# Substitutions in a nanobody against an AlpA family phage regulatory protein

The target was an AlpA family phage regulatory protein, possibly a single domain of it. The site combined a helical surface with neighbouring loops.

Target sequence: MGYLTSKEIRHKLKNCSASTLWRYQQPNQKMFEQPMPQPIKKCAGSTSLWDEETFNEWLIKYFNNNQMSNLSI

Starting nanobody: QWQLVESGGGLVQAGGSLRLSCTASGFISSIEYIGWYRQTAGNEREWVAFIFSDGDLEYADSVKGRFTISRDNAKNTVYLQMNSLKPEDTAVYYCAAVLEGGYEPSHWGQGTPVTVSS

Co-folded model of the target and the binder:
């Protein structure tokens, strides 16, 4: 389907906070094996866009798996 | 519609302190984060410290323990307290704001030069 906005991204990340969203994207973050993908359209102000397929692949592979590991205990 | 104005830069000796101010004129309710960047000659601007809309803070590793970012909402002002300054902190310091939904700053201050002499 194409693209996701920042609002849609945060919703898929369980309504994470602004600081959490920023940290997920940093190359030096240690929460996941790979950082969250950066937007493919980076805008000053509003309307930054992420590729939906790339983000969903990261979400399933790294974010959801990490959340399931926490629940397994 | 709103502007960022920095102040407080200048010349200081190594080991000294400076406090930078960034005052927003107008309405700023849609901020994702606001903070400071710096730029040395011949290099790209690099982030220094942010305050996020959730109240959390972040610092670049090179300034942790020496710099403190703070905010006074009544004055629409963000401060950067810079202690234990080093010559490598010499730069033009910019206040910048990222609006909600954005990835990069949409608003920049004019820049305030800081020179740290040895």
């Amino acid at each position: 389907m194409g693209y996701l906005t920042s609002k849609e991204i945060r919703h898929k990340l369980k309504n994470c906070s602004a600081s959490t969203l920023w940290r997920y994207q940093q190359p030096n973050q240690k929460m996941f094996e790979q950082p969250m993908p950066q937007p493919i359209k980076k805008c000053a102000g509003s309307t930054s866009l992420w590729d939906e397929e790339t983000f969903n692949e990261w979400l399933i592979k790294y974010f959801n798996n990490n959340q399931m590991s926490n629940l397994s205990i | 519609q709103w502007q960022l104005v920095e102040s407080g830069g200048g010349l200081v000796q190594a080991g000294g302190s400076l406090r930078l101010s960034c005052t927003a004129s107008g309405f700023i309710s849609s901020i994702e984060y606001i903070g400071w960047y710096r730029q040395t000659a011949g290099n790209e601007r690099e982030w220094v410290a942010f305050i996020f809309s959730d109240g959390d803070l972040e610092y670049a590793d090179s300034v942790k323990g020496r710099f403190t970012i703070s905010r006074d909402n009544a004055k629409n002002t963000v401060y950067l307290q810079m202690n234990s300054l080093k010559p490598e902190d010499t730069a033009v310091y910019y206040c910048a704001a990222v609006l909600e939904g954005g990835y990069e700053p949409s608003h920049w201050g004019q820049g305030t030069p800081v020179t740290v002499s040895s």

On the target, Trp22 offered a broad aromatic surface between polar Ser19 and positively charged Arg23, while Gln38, Pro39 and Ser48 lay in loops. Numbering is sequential along each chain rather than by an antibody scheme, and all substitutions were in the binder. Structures and binding outcomes were computed, not measured. Each step began from the parent, the best design so far.

## Step 1: Tyr33 to Leu, Gly101 to Gln

Tyr33 in CDR1 rested against target Trp22, and Gly101 in CDR3 grazed target Ser6 and Ser46 through Ser48. Modelled binding dropped sharply, and the parent stayed. No reliable pose emerged; losing an aromatic ring or crowding CDR3 could have been responsible.

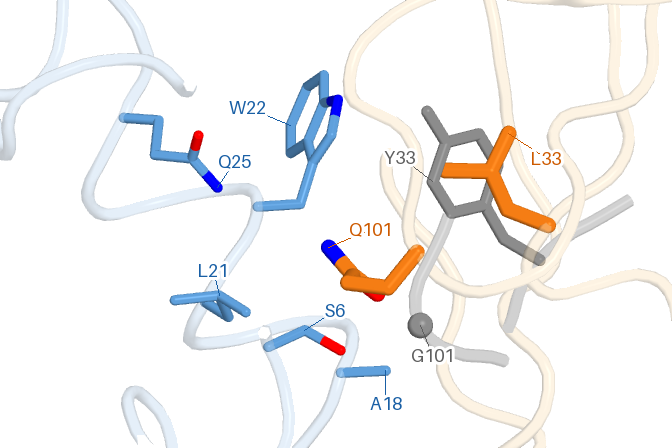
Tyr33 to Leu and Gly101 to Gln with target Ser6 and Trp22; old side chains are gray, new ones orange and target residues blue. Here and below, any dashes link polar atoms that lie close in one sampled model; only those that persist from model to model count as bonds in the text.

## Step 2: Tyr33 to Asn, Glu58 to Asp

Both residues touched target Trp22, and Glu58 in CDR2 formed a salt bridge with target Arg23. The variant's predicted affinity decreased greatly. Its placement was uncertain, but the shorter side chains may have failed to reach these partners.

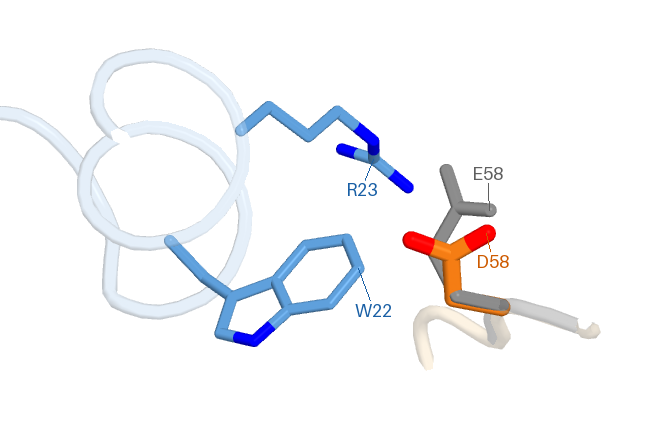
Glu58 to Asp, overlaid on the parent's pose, with target Trp22 and Arg23.

## Step 3: Phe52 to Asn, Leu57 to Ile

In CDR2, Phe52 covered target Ala18, Ser19 and Trp22, while the Leu57 backbone hydrogen-bonded to target Arg23. The pair made for a far worse predicted binder. No dependable complex resulted, plausibly because small, polar Asn could not replace the ring's packing.

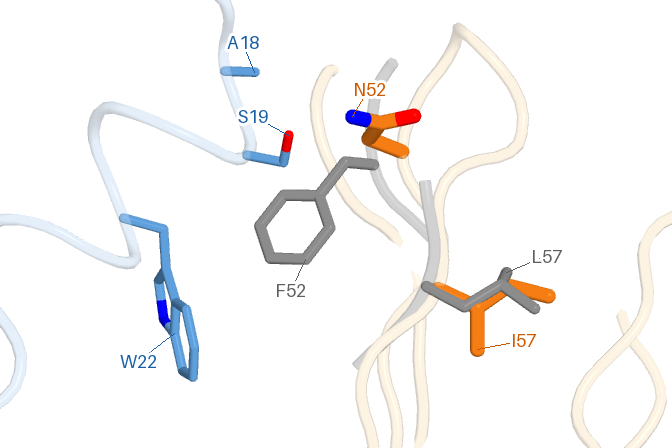
Phe52 to Asn and Leu57 to Ile, overlaid on the parent's pose, with target Ala18, Ser19 and Trp22.

## Step 4: Gly101 to Asp, Gly102 to Ser

Both CDR3 glycines brushed the target loop around Ser46 and Ser48. The substitutions made the nanobody bind worse in the model. Asp101 gained a backbone hydrogen bond with target Ser48, but binder Asp54 lost its bond to the target Ser19 backbone, and binder Ser106 left target Ala44. The added side chains may have strained the fit.

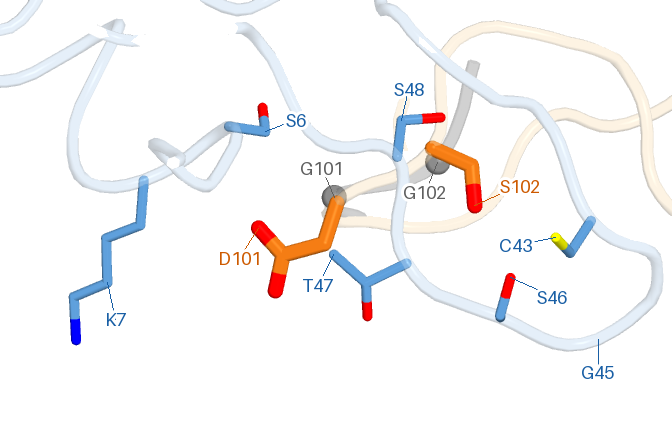
Gly101 to Asp and Gly102 to Ser with target Ser6, Ser46 and Ser48.

## Step 5: Phe50 to Met, Gly101 to Pro

Phe50 in CDR2 lay against target Trp22, while Gly101 made only glancing contacts. Binding dropped, per the model. The pose was unresolved; Met lacks a flat ring and Pro restricts the backbone, so either could have contributed.

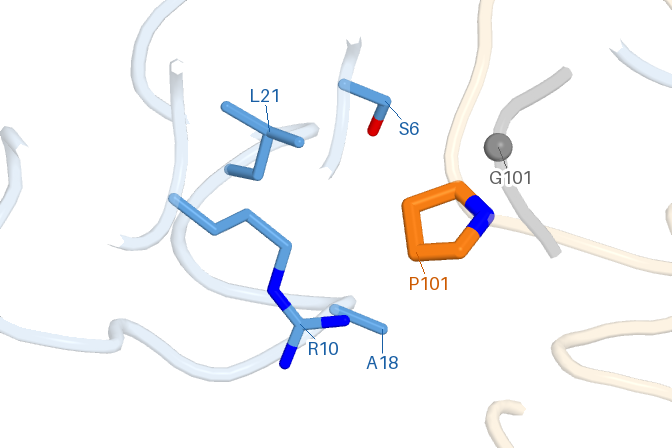
Gly101 to Pro, overlaid on the parent's pose, with target Ser6 and Arg10.

## Step 6: Phe52 to Tyr, Gly101 to Arg

Phe52 sat on target Ala18, Ser19 and Trp22, and Gly101 skimmed the target loop. Computed affinity decreased steeply. With no trustworthy pose, crowding by the new hydroxyl or the long Arg remained only a possibility.

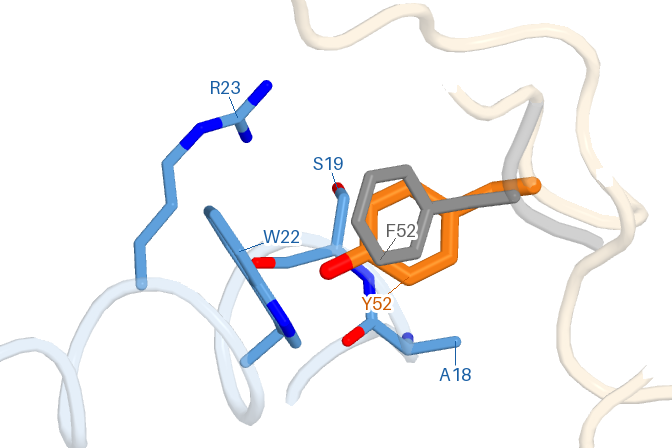
Phe52 to Tyr, overlaid on the parent's pose, with target Ala18, Ser19 and Trp22.

## Step 7: Leu99 to Glu, Glu104 to Asp

In CDR3, Leu99 scarcely reached target Gly45, and Glu104 leaned on target Lys42. The pair made for a better predicted binder, which became the parent. Glu99 packed against and hydrogen-bonded to target Ser46, while Asp104 only grazed target Lys41 and Ser48. Binder Tyr103 traded contact with target Lys42 for a hydrogen bond to target Gln26, and binder Ser106 moved from target Ala44 to Ser46. CDR3 may have settled more favorably, through either substitution.

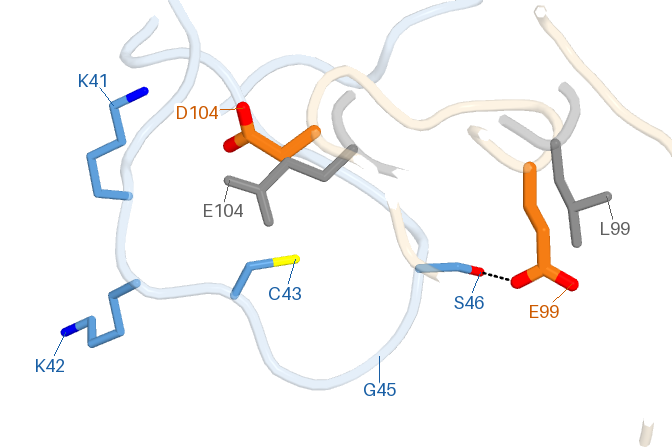
Leu99 to Glu and Glu104 to Asp with target Lys41, Lys42 and Ser46.

## Step 8: Glu99 to Leu, Tyr103 to Phe

Glu99 bonded to target Ser46. Tyr103 nestled among target Gln25, Gln38, Pro39 and Trp50, hydrogen-bonding to target Gln26 and Gln38. The changes were predicted to make the nanobody bind worse. Leu99 had no stable contact, and Phe103 kept much of the packing but lost both glutamine bonds, suggesting that the hydroxyl mattered.

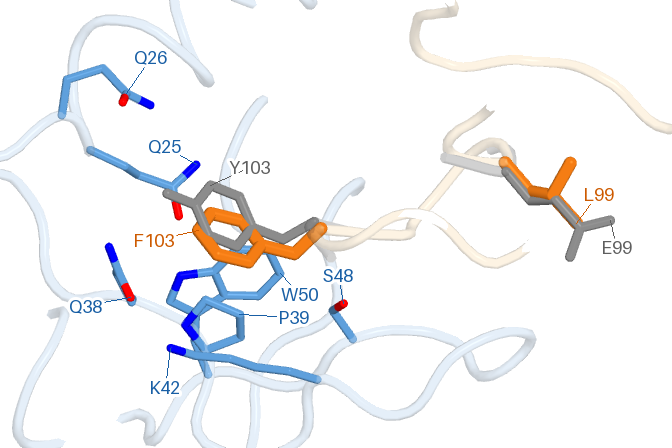
Glu99 to Leu and Tyr103 to Phe with target Gln25, Gln26 and Gln38.

## Step 9: Asp56 to Leu, Glu99 to Gln

Asp56 in CDR2 formed a salt bridge with target Arg23, and Glu99 engaged target Ser46. Modelled binding fell sharply. No convincing pose remained, perhaps because Leu could not pair with the arginine's charge.

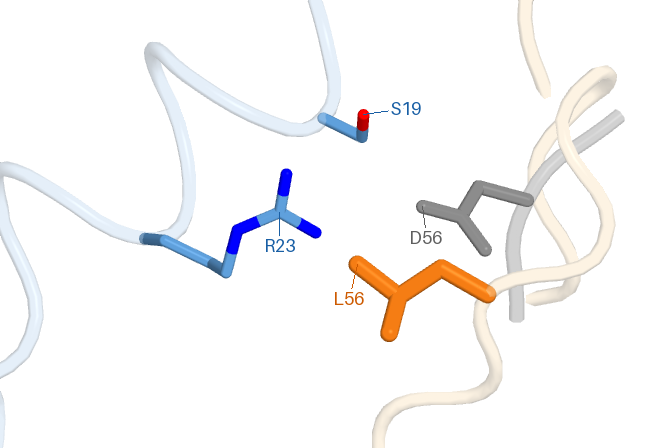
Asp56 to Leu with target Ser19 and Arg23.

## Step 10: Gly102 to Ser, Asp104 to Glu

Gly102 lightly touched target Ser46 and Ser48, as Asp104 did target Lys41 and Ser48. The variant's expected affinity decreased greatly. Both new residues made only marginal contacts, while binder Tyr103 lost its bond to target Gln26 and binder Ser106 left target Ser46. A CDR3 rearrangement was plausible, though the contacts hardly explained so large a drop.

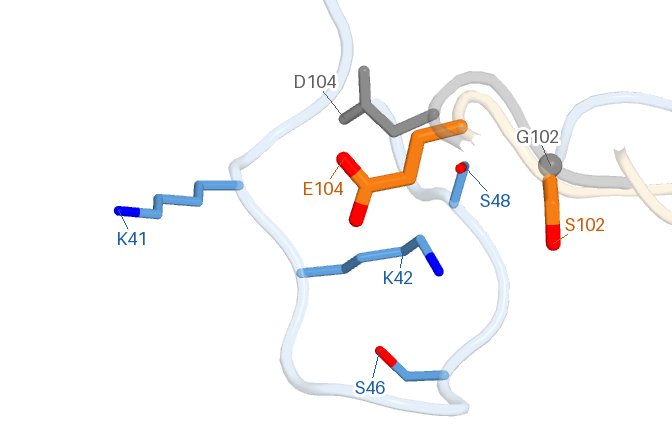
Gly102 to Ser and Asp104 to Glu with target Lys42, Ser46 and Ser48.

## Step 11: Tyr103 to Phe, Asp104 to Glu

Tyr103 bonded to target Gln26 and Gln38, while Asp104 sat at the interface's edge. The pair made for a worse binder in the model. Both new residues touched target Lys42 and formed backbone bonds with target Cys43, but the glutamine bonds vanished, as did packing against target Ser46. The gains apparently did not cover the losses.

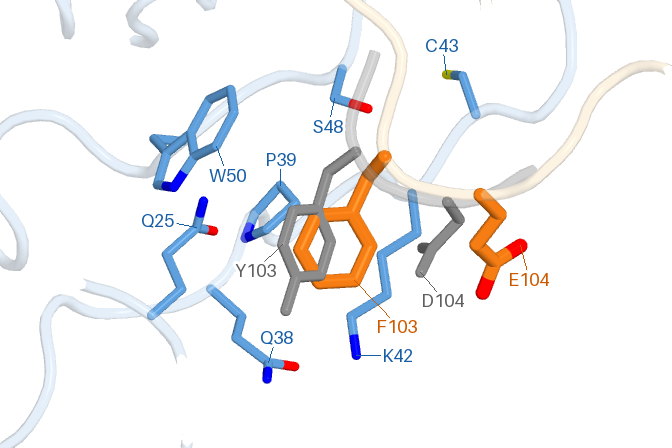
Tyr103 to Phe and Asp104 to Glu with target Gln38, Lys42 and Cys43.

## Step 12: Val98 to Ala, Glu99 to Leu

Val98 in CDR3 had no lasting target contact, whereas Glu99 hydrogen-bonded to target Ser46. The substitutions were predicted to make the nanobody bind better, and both were carried forward. Neither new residue held a target contact, but binder Tyr103 now also reached target Trp22. Ala98 may have reshaped the loop, since Leu99 had also appeared in the unfavorable step 8. The Ser46 bond seemed dispensable here.

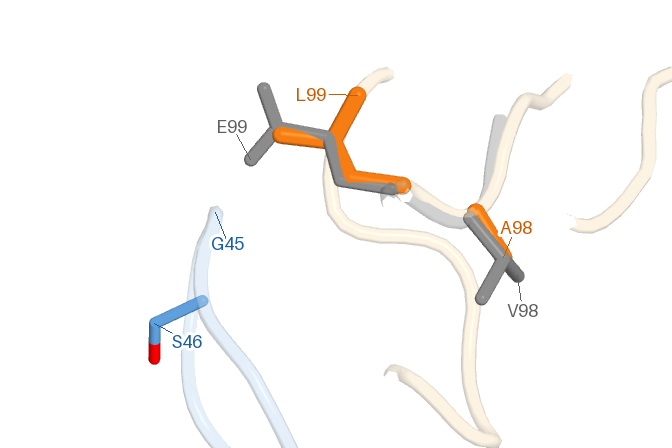
Val98 to Ala and Glu99 to Leu with target Gly45 and Ser46.

## Step 13: Leu99 to Tyr, Asp104 to Lys

Neither residue consistently touched the target in the new parent. Binding dropped steeply, per the model. The pose shifted: Tyr99 grazed target Ser46 and binder Glu100 bonded to target Ser6 and Ser48, but CDR2 lost some contacts with target Ser17, Ser19 and Arg23. Added bulk or the reversed charge may have displaced the binder.

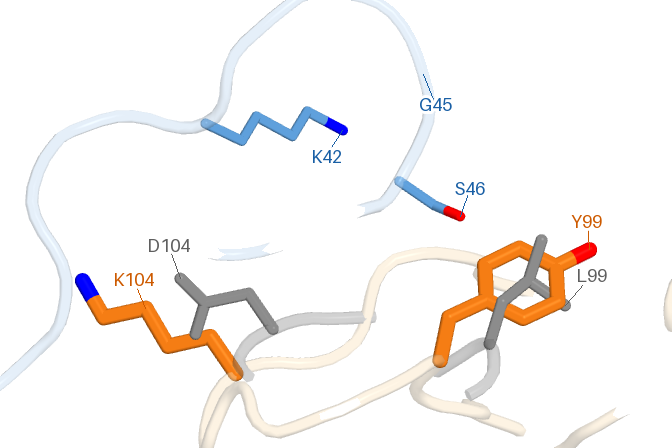
Leu99 to Tyr and Asp104 to Lys with target Lys42, Gly45 and Ser46.

## Step 14: Gly101 to Asp, Ser106 to Thr

Gly101 now shared a backbone hydrogen bond with target Ser48, and Ser106 in CDR3 had no regular partner. Predicted affinity decreased greatly. The variant could not be placed reliably, possibly because the loop needed glycine's flexibility.

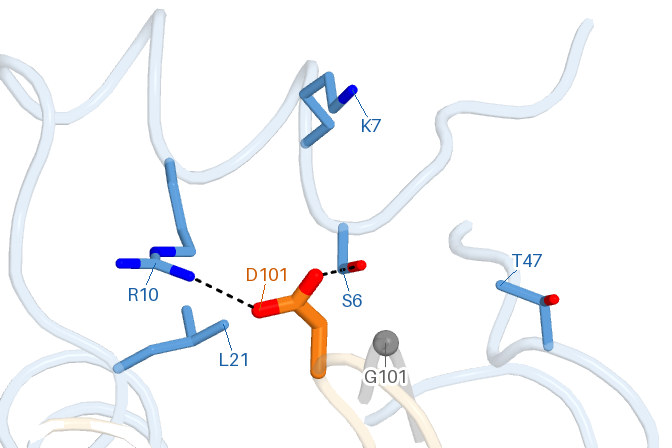
Gly101 to Asp with target Ser6, Lys7 and Thr47.

## Step 15: Tyr33 to Gln, Ser53 to Phe

Tyr33 contacted target Trp22, and Ser53 in CDR2 just reached target Ala18. The pair made for a much worse modelled binder. The pose was indeterminate; lost aromatic packing and crowding by Phe53 were both candidate causes.

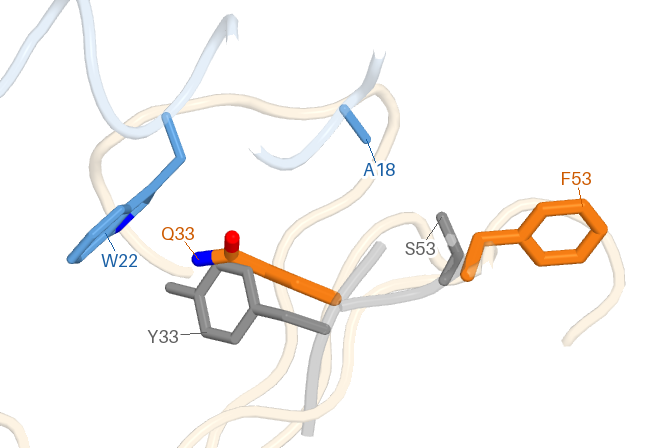
Tyr33 to Gln and Ser53 to Phe with target Ala18 and Trp22.

## Step 16: Gly101 to Tyr, Gly102 to Leu

Gly101 bonded to the target Ser48 backbone, and Gly102 skimmed the same loop. The changes made the nanobody bind far worse in the prediction. Tyr101 met target Ser6 and Leu102 met target Ser46, but binder positions 101 and 103 lost their backbone bonds to target Ser48, and Tyr103 left target Trp22. The bulk probably pushed the loops apart.

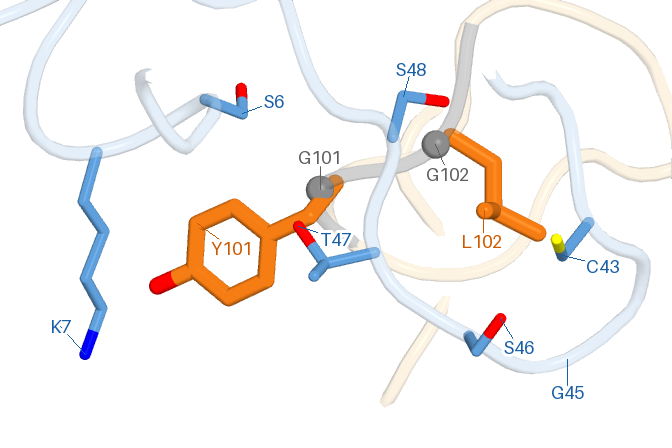
Gly101 to Tyr and Gly102 to Leu with target Ser6, Ser46 and Ser48.

## The resulting design

The best design came from step 12. Because position 99 had returned to Leu, it differed from the start only by Val98 to Ala and Glu104 to Asp. Its predicted binding was far better than the starting design's, with moderate confidence in the interface.

Final sequence: QWQLVESGGGLVQAGGSLRLSCTASGFISSIEYIGWYRQTAGNEREWVAFIFSDGDLEYADSVKGRFTISRDNAKNTVYLQMNSLKPEDTAVYYCAAALEGGYDPSHWGQGTPVTVSS

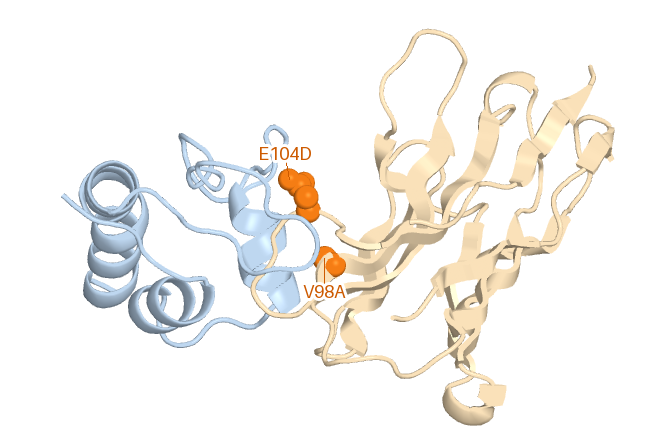
The final complex, with the target pale blue, the binder pale orange, and binder Ala98 and Asp104 as orange spheres.

## What this target wants from a binder

The predictions favored aromatic binder residues around target Trp22: Tyr33, framework Trp47, Phe50 and Phe52. Beside them, acidic Asp56 and Glu58 paired with target Arg23, and Asp54 hydrogen-bonded to target Ser17 and Ser19. Trp47 and Asp54 were never varied.

In CDR3, they favored glycines at 101 and 102, and Tyr103 for its packing and bonds to target Gln26, Gln38 and Ser48. Short side chains, Ala98 and Asp104, seemed to help indirectly, as neither kept a steady target contact.

The predictions argued against stripping rings from the aromatic cluster, removing or shortening the acids facing target Arg23, replacing either glycine, or combining bulk at 99 with positive charge at 104. Substitutions always came in pairs, so each single-position preference remains an inference.